A nanobody against a DUF3783 protein

The target was a DUF3783 domain-containing protein from Coriobacteriales, possibly a single domain of it: MPCAVLWGLPSDGEKGASVRAILHDMGVVTRTVTPEHLGDTAGACARLAGFRPAPMPYTGPSPECEEFVLLCGLSDAQVDEYLEKSREAGCVVPHKALLTKINRTWPLNLLMKAVVEEHERLN

The starting nanobody, numbered sequentially along the chain, was: QVQLQESGGGLVQAGGSLRLSCAASGNISNIYSMGWYRQAPGKEREFVASILRSGSTIYADSVKGRFTISRDNAKNTVYLQMNSLKPEDTAVYYCAVGLKGDRRSFGSKDYWGQGTQVTVSS

Computed backbone of the complex, before any changes:
Amino acid sequence: MPCAVLWGLPSDGEKGASVRAILHDMGVVTRTVTPEHLGDTAGACARLAGFRPAPMPYTGPSPECEEFVLLCGLSDAQVDEYLEKSREAGCVVPHKALLTKINRTWPLNLLMKAVVEEHERLN
Amino acid sequence: QVQLQESGGGLVQAGGSLRLSCAASGNISNIYSMGWYRQAPGKEREFVASILRSGSTIYADSVKGRFTISRDNAKNTVYLQMNSLKPEDTAVYYCAVGLKGDRRSFGSKDYWGQGTQVTVSS
């Protein structure tokens, strides 16, 4: 089932609500990550079978990115649709990733760090 | 494409050590992570360790303090030093590399090695 893991995009904020509206209209379930769960694996945040939350709350540094979107189980066409609709609606989230067999095993905070580093290197 | 060459597996007694190596070649400029996964018979493939372009390291709890991941950027090679080996560490160990995606789908593209057998006897 396709889902999106969201950080820094509260549902009661204009941008967070816009991102969710686009995703929900596409049949994508949204999941909000809170600071204590930033140490869970990306797979656990996406609630993949066999992935469990970390036993202890996250106590590390806040992510450098203020907003983050992790897209899970979307087809290439669905990813393209999300990107286009978010641009048209003015709610682009620059730090975003697709869930893979490698990165689903990483703590979410470290996946975010990797995305920030690659985004800066490309821009 | 990326080619991965693993080496260093073998048979070792419990409490012993092994060092795994994985050399990456081909289109390697886009590698943002290198790491190790393992699969024991009848079990799913599980994460062992990764090292990011920044030098940050990530370890599974079951190996923390016993295993050390490192890389030689000049050789595009990742190493896994495995100390205090236990029978539970017996598995096929796979090298894995993540490449950056294109601009439309930020994230990683994965490449996997063929695996190397590590057997730890009692």

All structures and effects were computed, by comparing predicted interfaces, and none was measured.

The first design changed S to E at position 105, F to D at 106 and D to T at 110, all in the binder's CDR3. S105 and F106 had contacted target L98, and D110 had hydrogen-bonded to target T100, K101 and I102. The result was a large predicted loss, so the starting nanobody remained the parent sequence, the one to be modified and compared against. No reliable pose emerged to show which change was responsible.

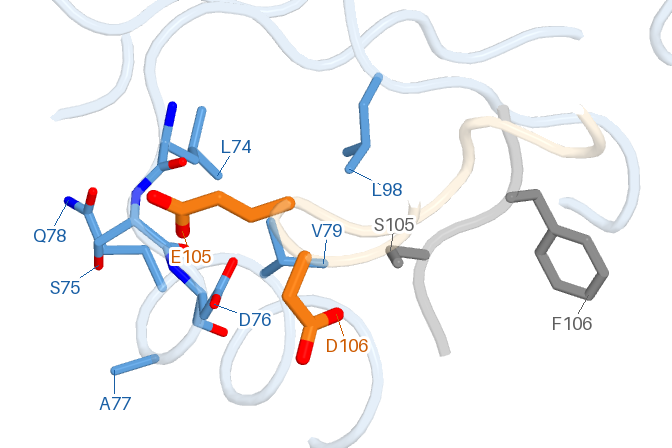
F to D at 106 and S to E at 105 near target D76, V79 and L98, with old side chains gray, new ones orange and target residues blue. Dashes in these pictures mark polar contacts in a single prediction; the text goes by what most predictions agree on, which may be fewer bonds.

S to N at position 108 replaced a CDR3 serine that grazed target T100. Computed binding hardly moved, and the change was not kept. The asparagine rested against target L98, apparently to little benefit.

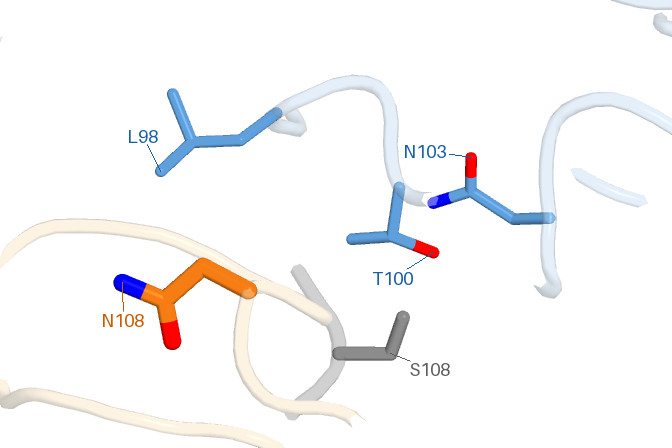
S to N at 108, with target L98, T100 and N103.

The next design combined S to P at position 54 in CDR2 with R to W at 104 in CDR3. The serine had brushed target E117, and the arginine target V79, D80 and L83. It was a poorer predicted binder. Proline found no lasting partner, tryptophan only skimmed target K96, and binder Y37 and S56 lost hydrogen bonds to target T105 and K113, which may explain the decline.

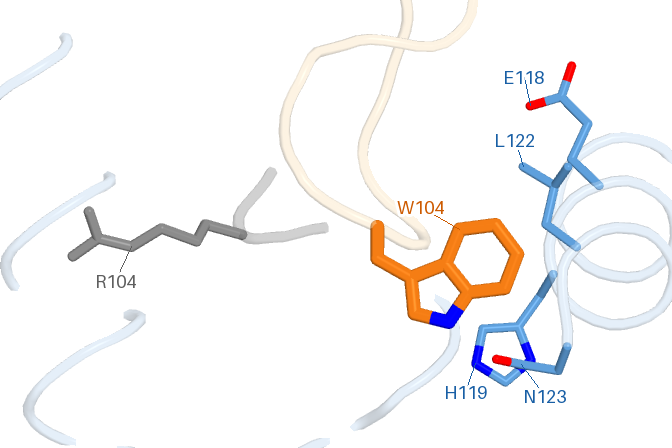
R to W at 104, with target E118, H119, L122 and N123.

Y to I at position 32 in CDR1 came with S to D at 105. The tyrosine had lain against target W106 and E118, the serine against target L98. The pair was predicted to be tolerated, without gain, and was set aside. Isoleucine retained target E118 and aspartate grazed target K96, suggesting that the lost contacts were dispensable.

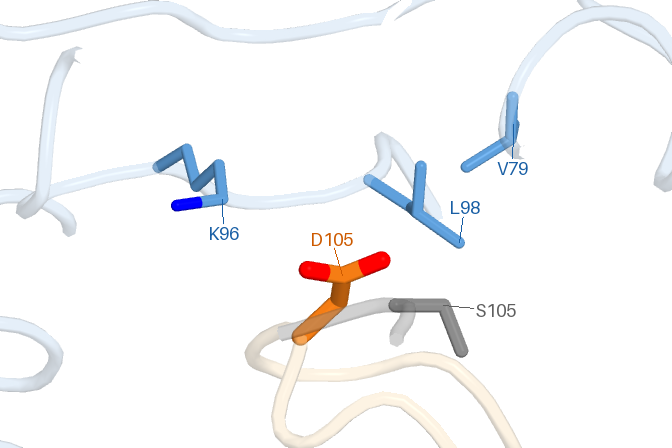
S to D at 105, with target V79, K96 and L98.

F to D at position 106 was then made alone, where the binder's backbone hydrogen-bonded to that of target L98. Computed binding went down. The aspartate held no steady contact, and binder S105 also left L98. A charge probably suited this nonpolar patch poorly.

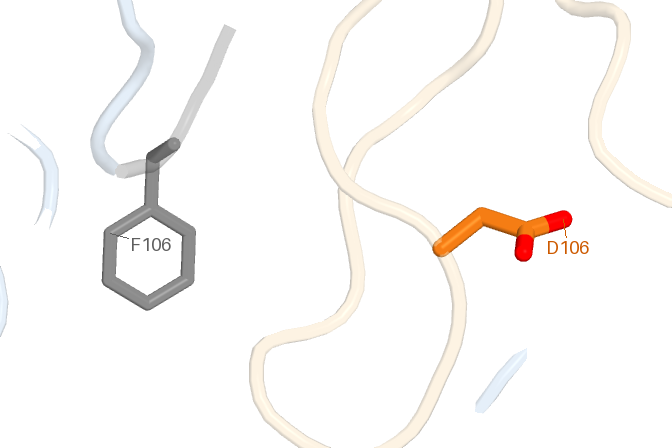
F to D at 106, with no target residue near enough to draw.

L to F at position 52 enlarged a CDR2 side chain lying against target W106. The predicted effect was neutral, and leucine stayed. Phenylalanine met the same tryptophan while binder S56 lost its bond to target K113, so the ring seemed to add little.

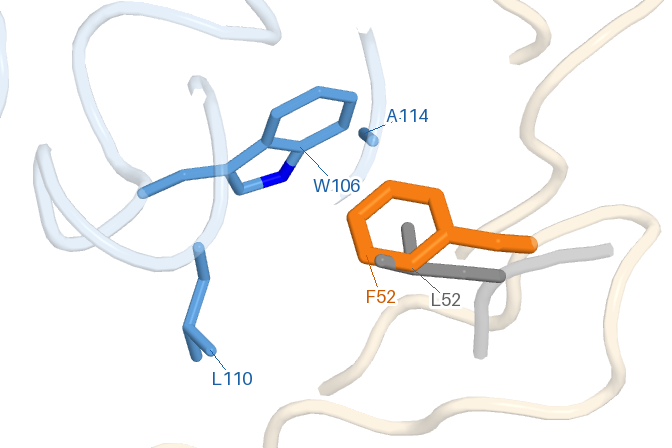
L to F at 52, with target W106, L110 and A114.

Y to Q at position 32 removed the ring that touched target W106 and E118. This was a predicted gain, and the design became the parent sequence. Glutamine only brushed E118, but binder Y37 moved its hydrogen bonding from target I102 and T105 to W106, binder F47 packed against that tryptophan, and binder S56 bonded to target E117. The benefit probably lay in this rearrangement; removing the ring may not suffice, since the earlier isoleucine design had been neutral.

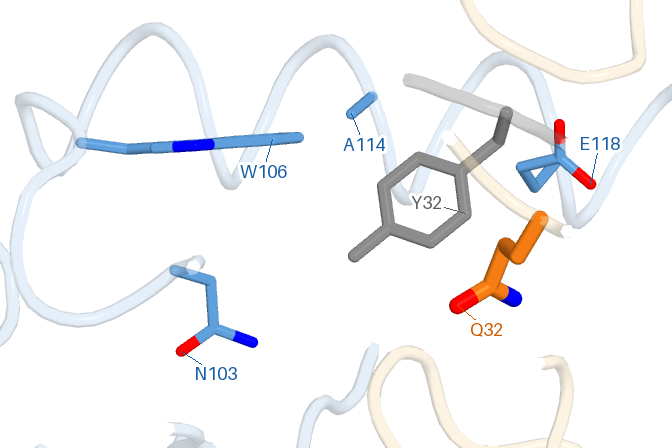
Y to Q at 32, with target N103, W106, A114 and E118.

Q back to Y at position 32 was combined with S to G at 33 and R to V at 103. Q32 had grazed target E118, S33 had touched target W106, and R103 had lain along target V79 and L83 with salt bridges to D76 and D80. Computed binding went down sharply. There was no dependable pose, so the loss of those bridges was only a possible cause.

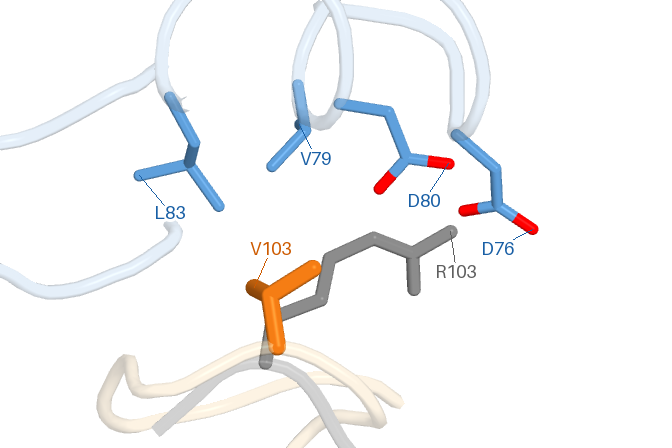
R to V at 103, with target D76, V79, D80 and L83.

Another design changed Y to K at position 59, S to D at 105 and D to W at 110. These had respectively brushed target L110, touched target K96 and L98, and hydrogen-bonded to the target's T100–I102 loop. It was a far poorer predicted binder and could not be placed with confidence. Tryptophan plausibly fitted badly where a small carboxylate had been, though that change was not isolated.

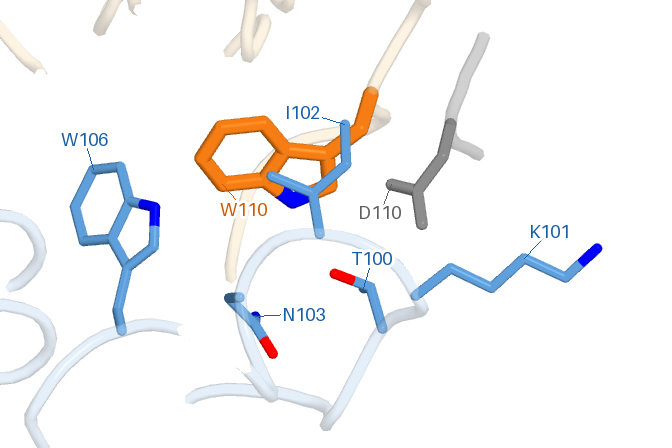
D to W at 110, with target T100, K101, I102, N103 and W106.

G to R at position 107 added a long, positive side chain where CDR3 had lightly touched target L98, T100 and N103. It was predicted to be damaging. The arginine reached target V79 and L98 and formed a salt bridge with D80, but the pose shifted and binder R103 lost its packing against target D76 and V79. The two arginines may have competed for one site.

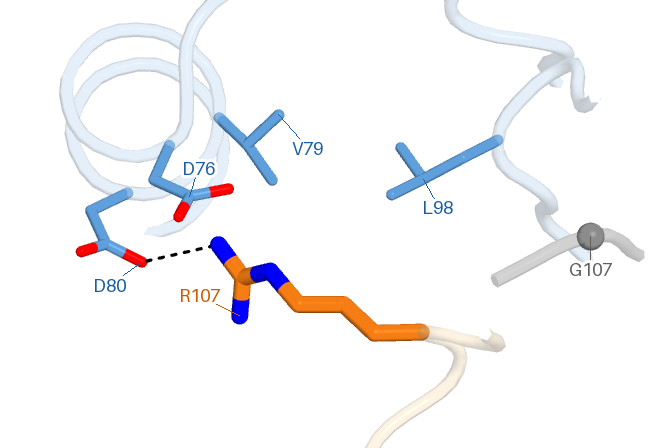
G to R at 107, with target D76, V79, D80 and L98.

G to K at the same lightly engaged position 107 was paired with R to S at 53, whose arginine had formed a salt bridge with target E118 near R121. A large predicted loss followed. Lysine bridged to target D76 and D80, serine merely grazed R121, and in a shifted pose binder F106 lost its backbone bonds to target K96 and L98. Competition with binder R103 and the missing bridge at 53 could both have contributed.

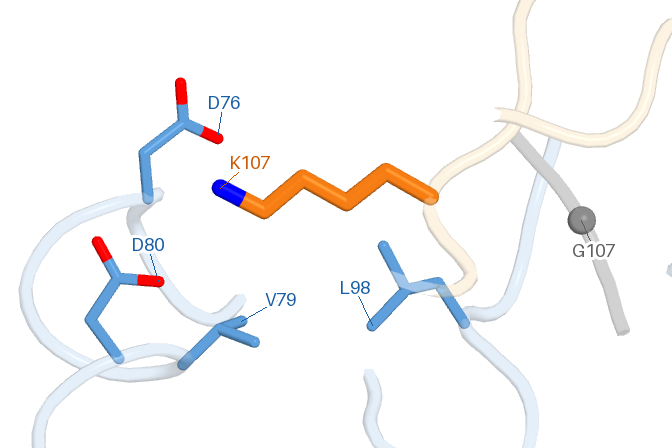
G to K at 107, with target D76, V79, D80 and L98.

Three CDR3 changes came together: G to E at position 98, R to I at 103 and G to R at 107. G98 had skimmed target I102, G107 had skimmed target L98, T100 and N103, and R103 had held target D76 and D80. This was a better predicted binder and became the parent sequence. Glutamate packed against I102, isoleucine made no steady contact, and R107 engaged target D80 and the D76 backbone. Binder F106 traded its backbone bonds for packing against target V79, L83 and L98. Removing R103 plausibly freed the acidic site for R107, although no single change could be credited.

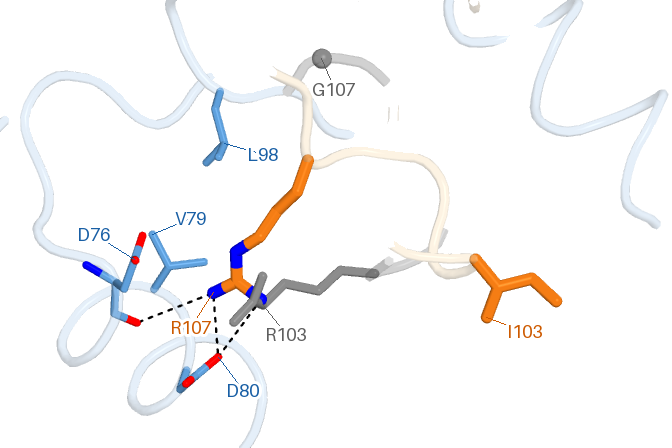
G to R at 107 and R to I at 103, with target D76, V79, D80 and L98.

K to S at position 100 shortened a CDR3 residue in marginal contact with target E118. Computed binding went down steeply. Serine had no stable partner, and binder R107 and D110 lost hydrogen bonds to the target backbone. The lysine's own contact did not explain so large an effect; it may have supported the loop's shape.

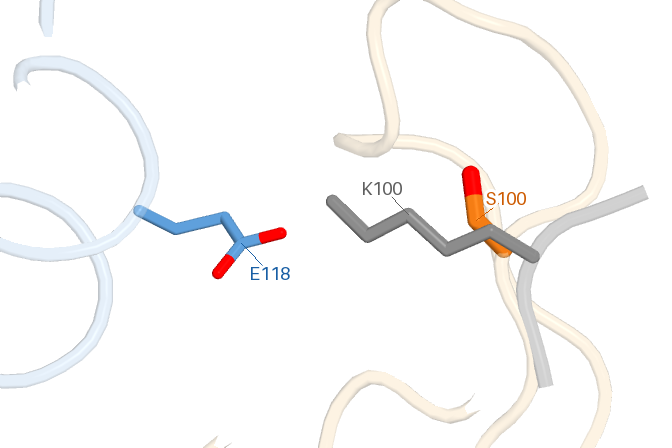
K to S at 100, with target E118.

A to D at position 96 replaced a methyl group resting on target I102. This was predicted to be severely damaging. No trustworthy pose resulted, but burying a larger, charged group against isoleucine was likely costly.

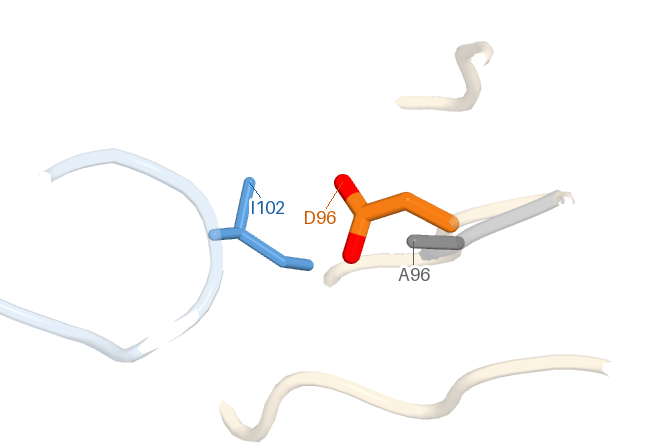
A to D at 96, with target I102.

S to D at position 105 was made alone, at a serine that now only brushed target L122. It was predicted to be tolerated but brought no gain and was not kept. Aspartate made no lasting contact, probably facing solvent, and binder E98 slipped off target I102.

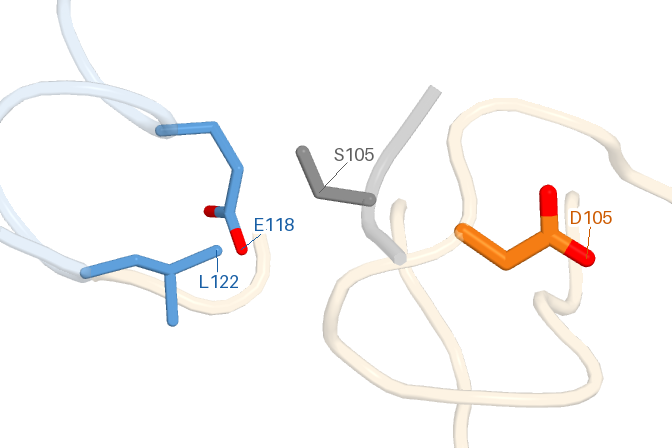
S to D at 105, with target E118 and L122.

D to V at position 110 replaced the aspartate that touched target I102 and hydrogen-bonded to target T100 and the backbone of K101 and I102. The predicted loss was large. Valine preserved the packing but none of those bonds, suggesting that polar recognition of this loop mattered more than filling the space.

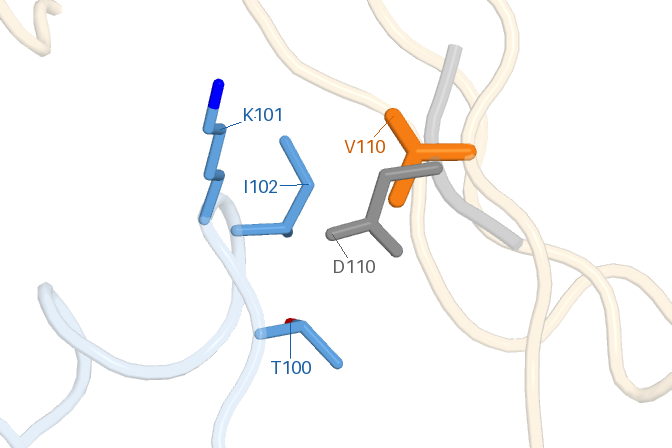
D to V at 110, with target T100, K101 and I102.

S to F at position 54 accompanied F to L at 106. The serine had hydrogen-bonded to target E117, and the phenylalanine had covered target V79, L83 and K96 through L98. The pair was predicted to be advantageous and entered the parent sequence. F54 lay across target E118, R121 and L122, while L106 kept target L83, K96 and L98. Binder K100 gained a salt bridge to E118, and binder R53 left the like-charged R121. Broader coverage of that helix and less repulsion probably helped, though the two changes were not separated.

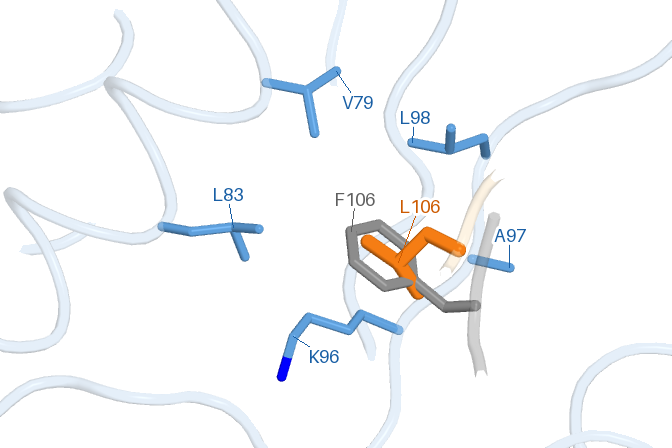
F to L at 106, with target V79, L83, K96, A97 and L98.

A CDR2 design changed L to Y at position 52, I to M at 58 and Y to F at 59, which had touched target A114, W106 and, faintly, L110, respectively. It was a much poorer predicted binder. Y52 added target W106 and a hydrogen bond to E118, M58 added target L110, and F59 had no steady partner. However, binder Y37 lost its bond to W106, and binder F54 and A96 left target L122 and I102. Extra bulk may have unseated more valuable contacts.

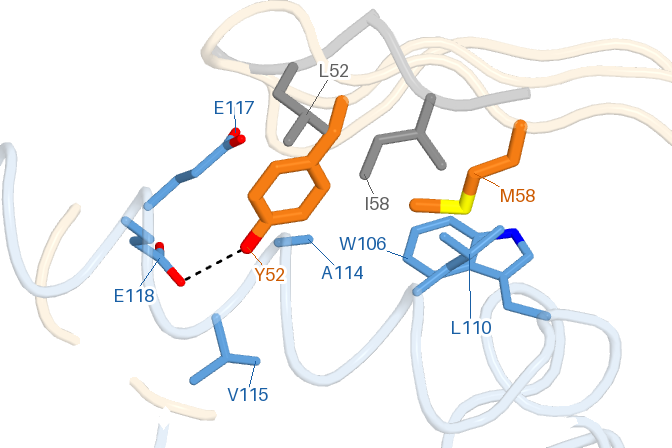
L to Y at 52 and I to M at 58, with target W106, L110, A114 and E118.

The best design, a far better predicted binder than the start, carried Q32, F54, E98, I103, L106 and R107: QVQLQESGGGLVQAGGSLRLSCAASGNISNIQSMGWYRQAPGKEREFVASILRFGSTIYADSVKGRFTISRDNAKNTVYLQMNSLKPEDTAVYYCAVELKGDIRSLRSKDYWGQGTQVTVSS

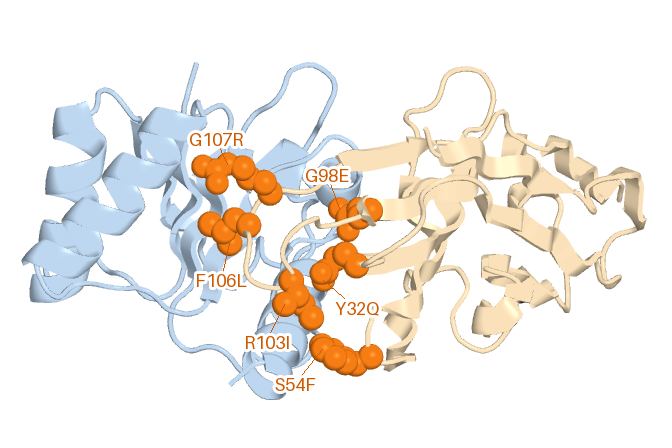
The final complex, with the target pale blue, the binder pale orange and side chains that differ from the start as orange spheres.

The predictions favored a binder that surrounded target I102 and W106. A small A96, with framework Y37 and W112, met the isoleucine, while binder Y37, F47, S50 and I58 met the tryptophan, apparently helped by glutamine at 32. Aspartate at 110 was strongly preferred, although in the final model it retained only packing and binder E98 supplied the hydrogen bond to target T100.

On either side, the predictions favored a nonpolar residue at binder position 106 for target L83 and L98, a single arginine at 103 or 107 for target D76 and D80, and binder F54 and K100 for the helix bearing target E118. They disfavored aspartate at binder positions 96 and 106, replacement of D110 or K100, positive charges at both 103 and 107, and the combined changes at 52, 58 and 59.